# Nanobody designs against a DUF4440 domain-containing protein

The target, a DUF4440 domain-containing protein from Chromadorea: MSGLEQEIKNRQVELAKPFNAGNAAGVAEFYDPDCTMISASGKLVKGREGVEEVYQEYLDGGVMNSKNTTEEVNGSSDWAFERGNYQMEIDRGTVGGGYLLVWKKVNGTWLIHNECFTAPSPASG

The starting nanobody, numbered sequentially along its chain: DVQLVESGGGLVQPGGSLRLSCAASESIEKMFLLAWYRQGPGEQRELVAVIVGQSYTMYADSVKGRFTISRDNAKNMVYLLMSNLRPEDTAVYYCNRGRNQPWGQGTQVTVSS

In silico complex, binder last:
Amino acid sequence: MSGLEQEIKNRQVELAKPFNAGNAAGVAEFYDPDCTMISASGKLVKGREGVEEVYQEYLDGGVMNSKNTTEEVNGSSDWAFERGNYQMEIDRGTVGGGYLLVWKKVNGTWLIHNECFTAPSPASG
Amino acid sequence: DVQLVESGGGLVQPGGSLRLSCAASESIEKMFLLAWYRQGPGEQRELVAVIVGQSYTMYADSVKGRFTISRDNAKNMVYLLMSNLRPEDTAVYYCNRGRNQPWGQGTQVTVSS
């Protein structure tokens, strides 16, 4: 496992903590202030305020135990892409899909600059 | 904070159809989960249908093939089209943004000959 891949995986582990605590603002801090997000609901939002709103909608809907599973990481010293699969537990079961994230290293810290999640579908595992 | 108001319930004979409506006080476009629940006499409230994101739908086994949930973002409406209604579908029907949100008054559906 490359050092870059491990760095990105570590950020995903840390990002999950505020989400699991119901803290949408805390999740948004993992995003670059100039980020653009196409969420699982299909809405394009910009900046940390937009990201916070999206995550708050997940929490308000009762999403439990969100999990991102990294499949591929590559990039350079300051930019990396991450491709993987997401799962979200909801009242009726588990949904999920694929994602592509573009990470940007800002002052030594990896922040999400671009996000695209595919629309949710049944998660089989 | 967001109000969801149900309407369109009524008395219908077995085999009949109804379309329930849910009017939102705010834009539904950003909402990740929109759902219909129901509570029959003496029963716990149960999930009937849900839209996840913009288009992925899930249904309780008891209504699969007979009920259709939809959303209209332009009108801020959520709908439940109910077909081939049965006496066991008799319940108060509720629209909600997900389990963690407050419940409205609901709309009564009664299926009786």

All structures and binding outcomes described here came from computation, and none was measured.

## CDR1 and CDR2 at the target's nonpolar surface

The first design made the replacement Tyr56→Gln in CDR2, where the tyrosine lay against the target's Val95, Pro120, Ser121 and Pro122. It scored about level with the starting nanobody, which remained the incumbent. Glutamine lost Val95 but kept the other contacts, suggesting that this position did not need an aromatic ring.

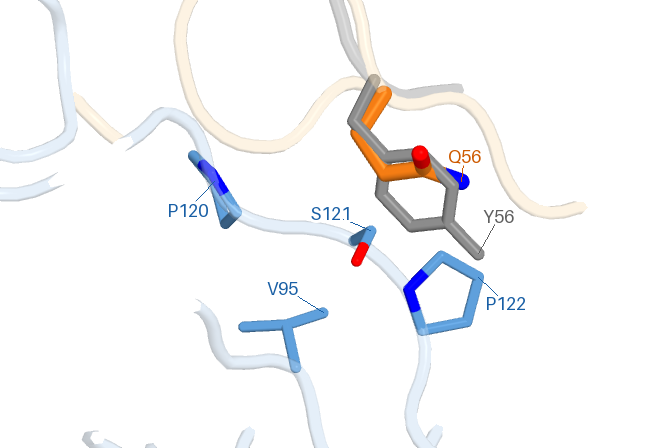
Tyr56→Gln beside target Val95, Pro120, Ser121 and Pro122, with the old side chain in gray, the new one in orange and target residues in blue. Each close-up shows one of several predicted models, with close polar atoms joined by dashes; only those that persist from model to model count as bonds in the text.

Phe32→Ile + Tyr56→Asp altered that tyrosine along with a CDR1 phenylalanine that rested on target Tyr58, Val63, Met88 and Pro120. The design scored far below the incumbent, and no reliable bound arrangement emerged. Losing the CDR1 ring or placing a charge beside the target's prolines could each have been responsible.

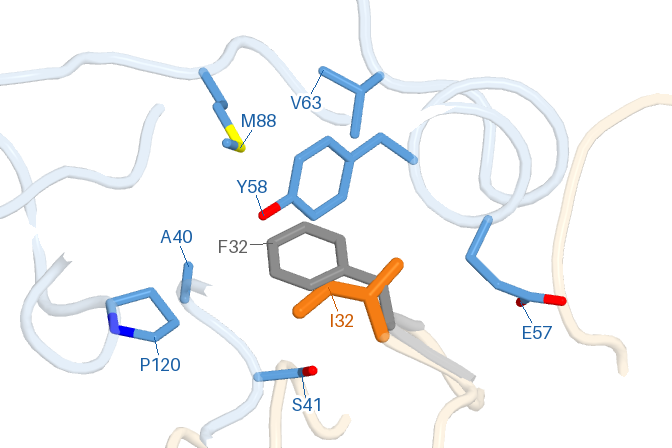
Phe32→Ile, overlaid on the earlier design's pose, with target Glu57, Tyr58, Val63, Met88 and Pro120.

Next came Gly53→Phe + Asn100→Lys. The CDR2 glycine only grazed target Ala40, Ser41 and Pro120, while the CDR3 asparagine hydrogen-bonded to the backbone of target Leu59. The modelled interaction got stronger, and this design became the incumbent. The new ring settled among target Ala40, Tyr58, Met88, Val95 and Pro120, and the binder's Phe32 traded Met88 for Ile90. The lysine merely brushed target Asp60. Filling a nonpolar space was a plausible source of the gain, although the two replacements were not tested separately.

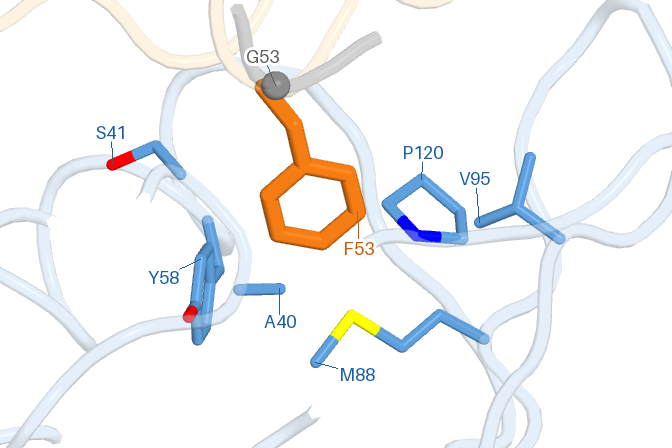
Gly53→Phe among target Ala40, Tyr58, Met88, Val95 and Pro120.

In Phe32→Ile + Met58→Leu, the phenylalanine had been touching target Glu57, Tyr58, Val63 and Ile90, and the CDR2 methionine target Arg92 and Gly93. This design was predicted to bind much more weakly. Isoleucine retained only Glu57 and Tyr58, and leucine made just glancing contact with target Ile90 and Val95. Both branched side chains had less reach than those they replaced, so packing probably suffered at both sites.

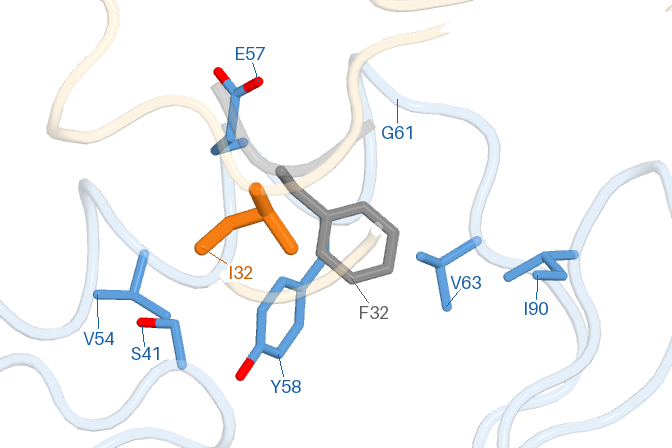
Phe32→Ile near target Glu57, Tyr58, Val63 and Ile90.

## Around the acidic helix

Tyr59→Ile + Arg99→Gly paired a CDR2 residue that had no persistent target contact with a CDR3 arginine that lay on target Gly62 and Met64 and shared a backbone hydrogen bond with Asp60. The pair was expected to hurt and was dropped. Neither new residue held a lasting contact, though the binder's Lys100 found the backbone of target Leu59. Glycine can make the same backbone bond in principle, so its flexibility may have loosened the loop.

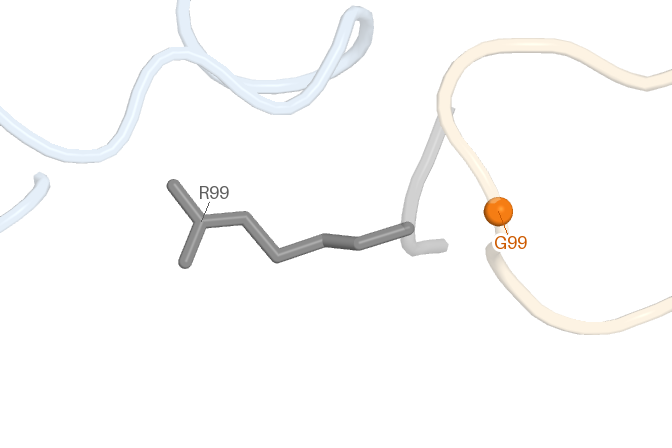
Arg99→Gly, with the old binder overlaid on the new pose and no target residue near enough to draw.

The following design carried Tyr56→Met + Gly98→Phe. The tyrosine still covered target Val95 and Pro120 through Pro122, and the CDR3 glycine lightly touched target Asp60 and Gly61. It scored far below the incumbent. No dependable complex was obtained, leaving no contacts to interpret. Since glutamine had been tolerated at binder position 56, crowding by a ring at position 98 was the likelier suspect.

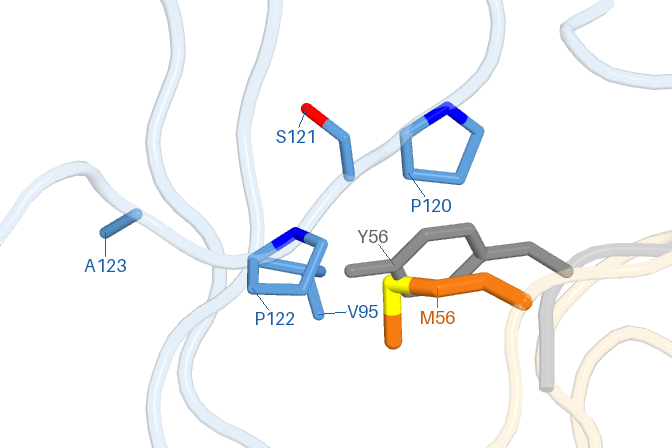
Tyr56→Met beside target Val95, Pro120, Ser121 and Pro122.

Met31→Tyr changed a CDR1 residue that just reached target Glu57. Predicted binding became tighter, and the design took over as incumbent. The tyrosine also made only light contact with Glu57, and a salt bridge from the binder's Lys30 to target Glu53 disappeared. The contacts did not explain the improvement.

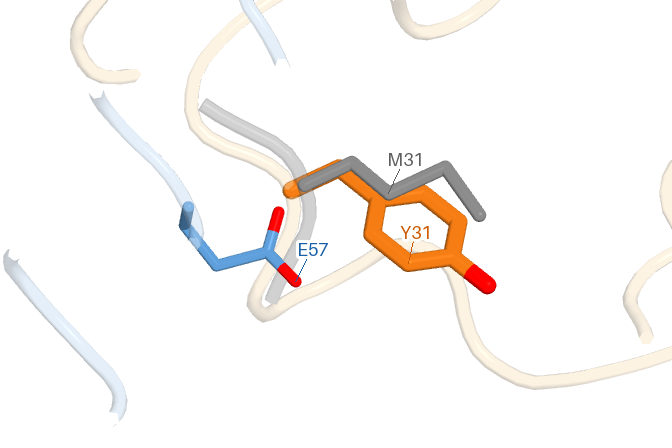
Met31→Tyr next to target Glu57.

Arg97→Gly acted on the CDR3 residue that formed salt bridges with target Glu57 and Asp60. The modelled interaction got much weaker. Glycine scarcely reached Asp60 and Gly61, and a new contact between the binder's Phe32 and target Gly61 did not compensate. This lone replacement pointed to the arginine as an anchor, most likely because its positive charge complemented the acidic face of the helix.

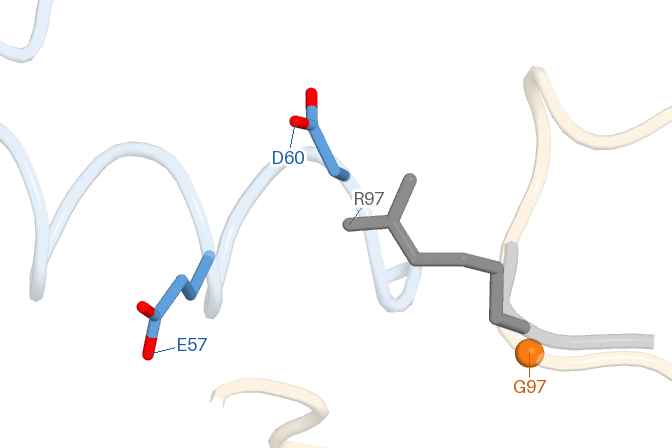
Arg97→Gly opposite target Glu57 and Asp60.

## CDR2 between the strands and the C-terminal loop

Phe53→Leu + Gly98→Ala involved the ring seated on target Ala40, Tyr58, Tyr86, Met88 and Pro120, and the glycine skimming target Asp60 and Gly61. The result scored far below the incumbent. Leucine touched Ala40, Ser41 and Pro120 but missed both tyrosines and the methionine, while alanine made the same faint contacts as glycine. Leucine appeared too small for the space, although a need for glycine at binder position 98 could also have contributed.

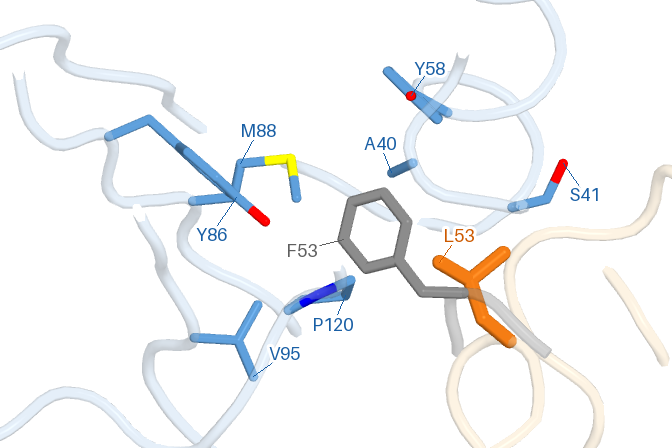
Phe53→Leu with target Ala40, Ser41, Tyr58, Tyr86, Met88 and Pro120.

Phe32→Glu + Phe53→Tyr changed both binder rings that met target Tyr58, the first also touching Glu57, Val63 and Ile90, the second Ala40, Tyr86, Met88 and Pro120. The combination was expected to hurt badly, and the model could not place the nanobody with confidence. A carboxylate among nonpolar residues and beside target Glu57 was a likely liability, so little could be concluded about the tyrosine.

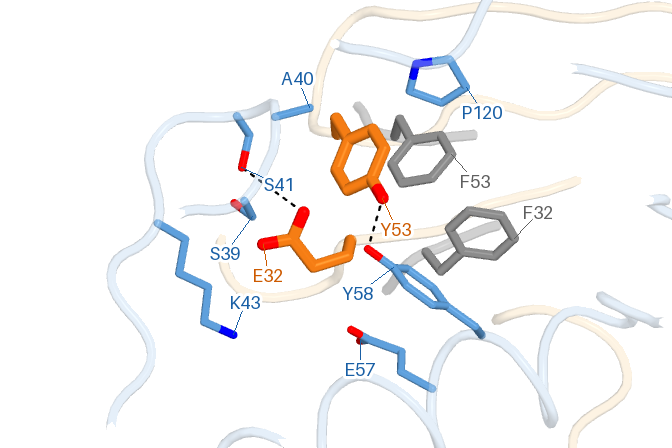
Phe32→Glu + Phe53→Tyr near target Ala40, Ser41, Lys43, Glu57, Tyr58 and Pro120.

Two CDR2 residues changed in Gln54→Glu + Tyr56→Asn: the glutamine resting on target Ser41, and the tyrosine spanning target Val95 and Pro120 through Pro122. This design was predicted to bind more tightly and became the incumbent. Glutamate stayed on Ser41, while asparagine hydrogen-bonded to the backbone of Pro120. The binder's Ser55 gained a backbone hydrogen bond to target Ser121, and its Phe53 shifted from Pro120 to Ala119. A short polar side chain may have let the two loops pair more closely, but the glutamate's share was unknown.

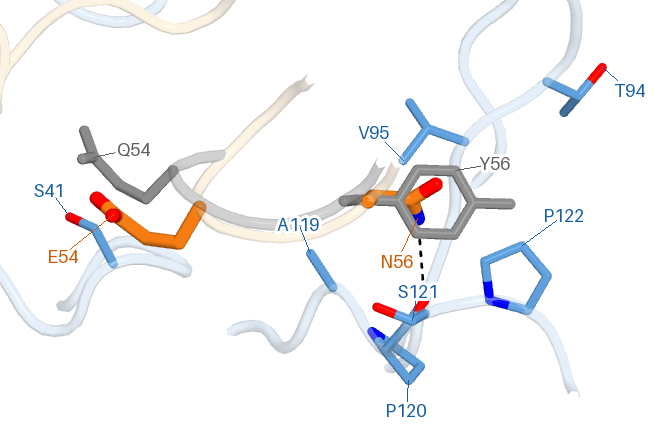
Gln54→Glu + Tyr56→Asn with target Ser41, Val95, Ala119, Pro120, Ser121 and Pro122.

## The aromatic positions and their neighbours

Phe32→Met changed only the CDR1 ring, which by then lay against target Glu57, Tyr58, Val63, Met88 and Ile90. Its modelled interaction was much weaker than the incumbent's. Methionine touched Tyr58, Gly61 and Val63 and made a backbone hydrogen bond to Glu57, but lost Met88 and Ile90. The bond from the binder's Ser55 to target Ser121 also went. Nonpolar character alone seemed insufficient, and the ring's broad, rigid shape probably mattered.

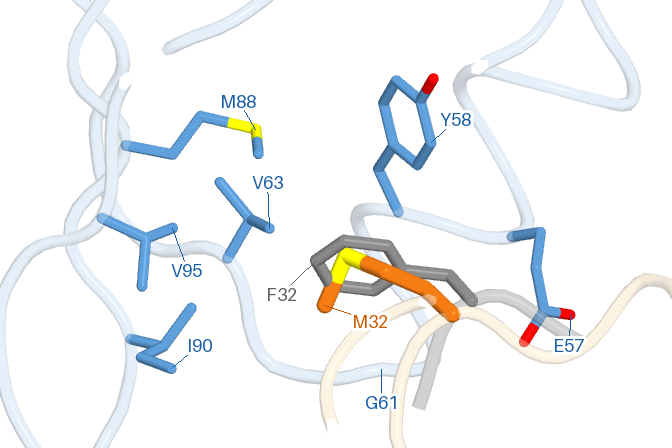
Phe32→Met among target Glu57, Tyr58, Gly61, Val63, Met88 and Ile90.

Tyr31→Arg replaced a side chain that now leaned on target Glu57. The design scored far below the incumbent. Arginine did form a salt bridge with Glu57, but the binder's Phe53 lost target Val95 and Ala119, and Ser55 lost its backbone bond to target Ser121. The new charge pair may have drawn the nanobody out of its better seating.

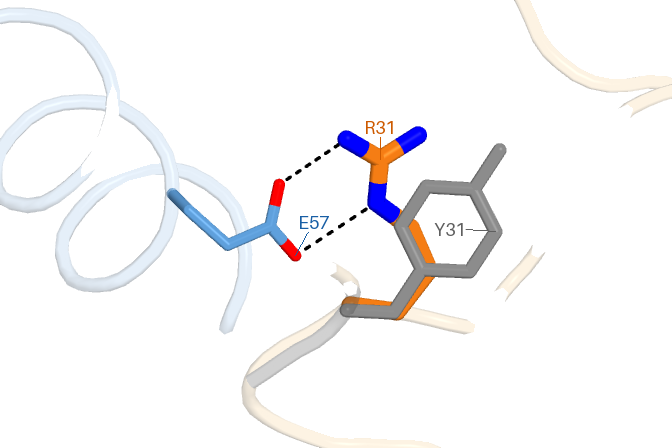
Tyr31→Arg beside target Glu57.

In Phe53→Trp + Arg99→Lys, the old ring contacted target Tyr58, Met88, Val95, Phe117 and Ala119, and the arginine's backbone bonded to that of target Asp60. Binding was predicted to be weaker, so the incumbent stayed. Tryptophan kept all those partners and added Ala40 and Tyr86, while lysine preserved the backbone bond and leaned on Asp60. The contacts gave no clear reason for the decline, though the larger ring may have fitted with some strain.

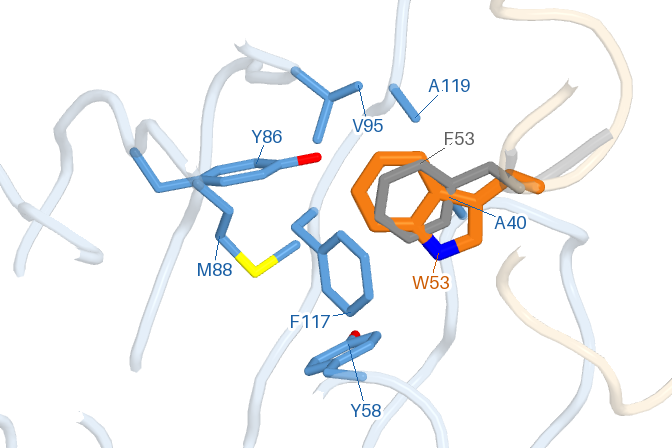
Phe53→Trp among target Ala40, Tyr58, Tyr86, Met88, Val95, Phe117 and Ala119.

Tyr31→Ser + Glu54→Lys altered the residues lying on target Glu57 and Ser41, respectively. Together they were expected to hurt severely, and no trustworthy binding mode was found. Serine gave up the ring's surface, and lysine reversed a charge near the loop leading to target Lys43. Either might have unsettled the complex.

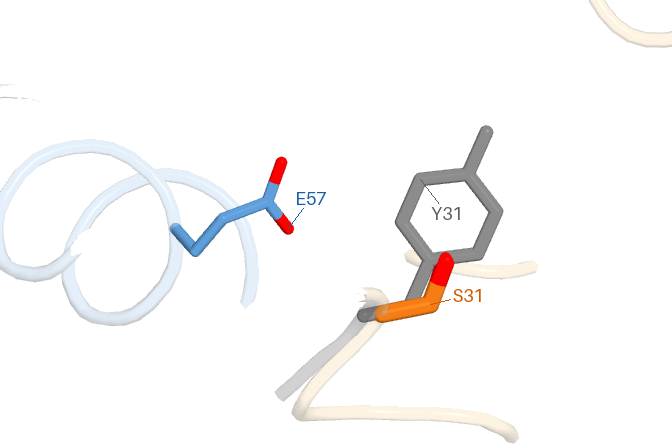
Tyr31→Ser, overlaid on the earlier design's pose, next to target Glu57.

Leu33→Ile exchanged one isomer for another at a CDR1 position touching target Gly61. The modelled interaction got much weaker. Isoleucine kept Gly61 and added target Ile90, but the binder's Phe53 lost target Val95 and Ser55 again lost its backbone bond to target Ser121. Branching closer to the backbone may have shifted CDR1 enough to disturb CDR2.

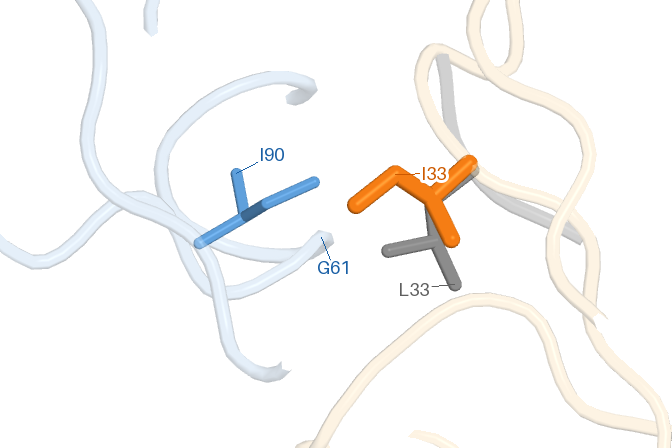
Leu33→Ile with target Gly61 and Ile90.

Phe53→Gly + Lys100→Asn restored two starting residues, replacing the ring on target Tyr58, Met88, Val95, Phe117 and Ala119 and the lysine that brushed target Asp60. This design was predicted to bind far more weakly. Asparagine hydrogen-bonded to Asp60, but glycine held no lasting contact, and the binder's Phe32 slipped off target Ile90. The emptied nonpolar space was the more plausible cause, although the two positions had again changed together.

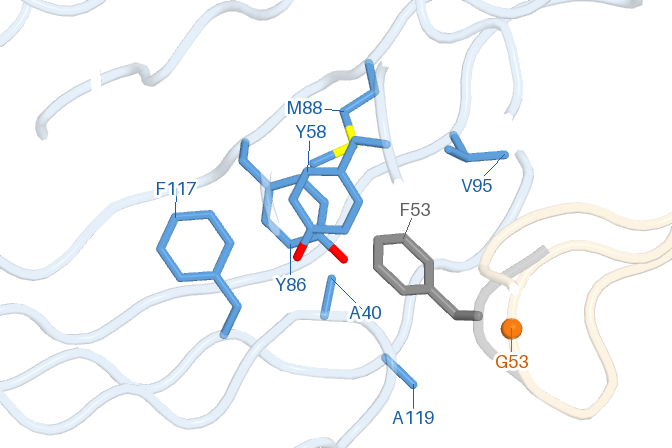
Phe53→Gly with target Tyr58, Met88, Val95, Phe117 and Ala119.

## The resulting interface

The best design combined Met31→Tyr + Gly53→Phe + Gln54→Glu + Tyr56→Asn + Asn100→Lys. It scored far above the starting nanobody, and its interface was modelled with confidence.

Its sequence: DVQLVESGGGLVQPGGSLRLSCAASESIEKYFLLAWYRQGPGEQRELVAVIVFESNTMYADSVKGRFTISRDNAKNMVYLLMSNLRPEDTAVYYCNRGRKQPWGQGTQVTVSS

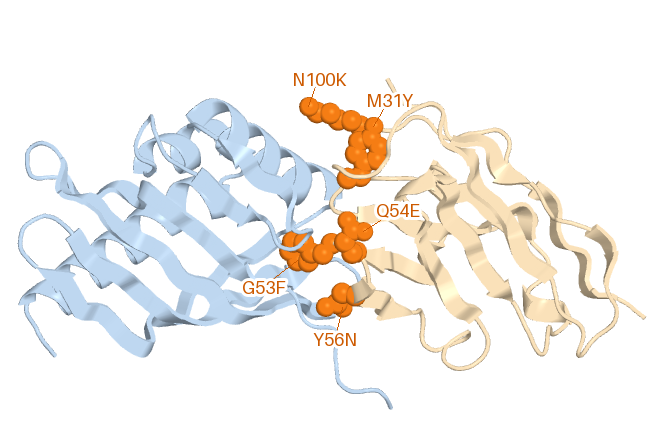
The whole final complex, with the target in pale blue, the binder in pale orange and the side chains that differ from the start as orange spheres.

The predictions favored a binder with two phenylalanines on the nonpolar surface around target Tyr58 and Met88, with Phe32 extending to target Val63 and Ile90, and Phe53 to Val95, Phe117 and Ala119. The evidence was firmer for Phe32, since position 53 never changed alone. Along the target's helix, they favored the positive charge of the binder's Arg97 at Glu57, with Tyr31 and Leu33 alongside and Arg99 bonded to the backbone of target Asp60. At target Pro120 and Ser121, the best design used small polar residues, Asn56 and Ser55, for hydrogen bonds. Its Glu54 sat on target Ser41, and its Met58 on Ile90, Arg92 and Gly93.

The clearest things to avoid in the binder were losing the ring at position 32, removing Arg97, and placing arginine at 31 or isoleucine at 33. Shrinking or enlarging Phe53 and adding a side chain at Gly98 were also disfavored, though only in paired replacements. An extra salt bridge or packing contact did not ensure tighter predicted binding, particularly when CDR2 lost its fit against target Val95 and Ser121.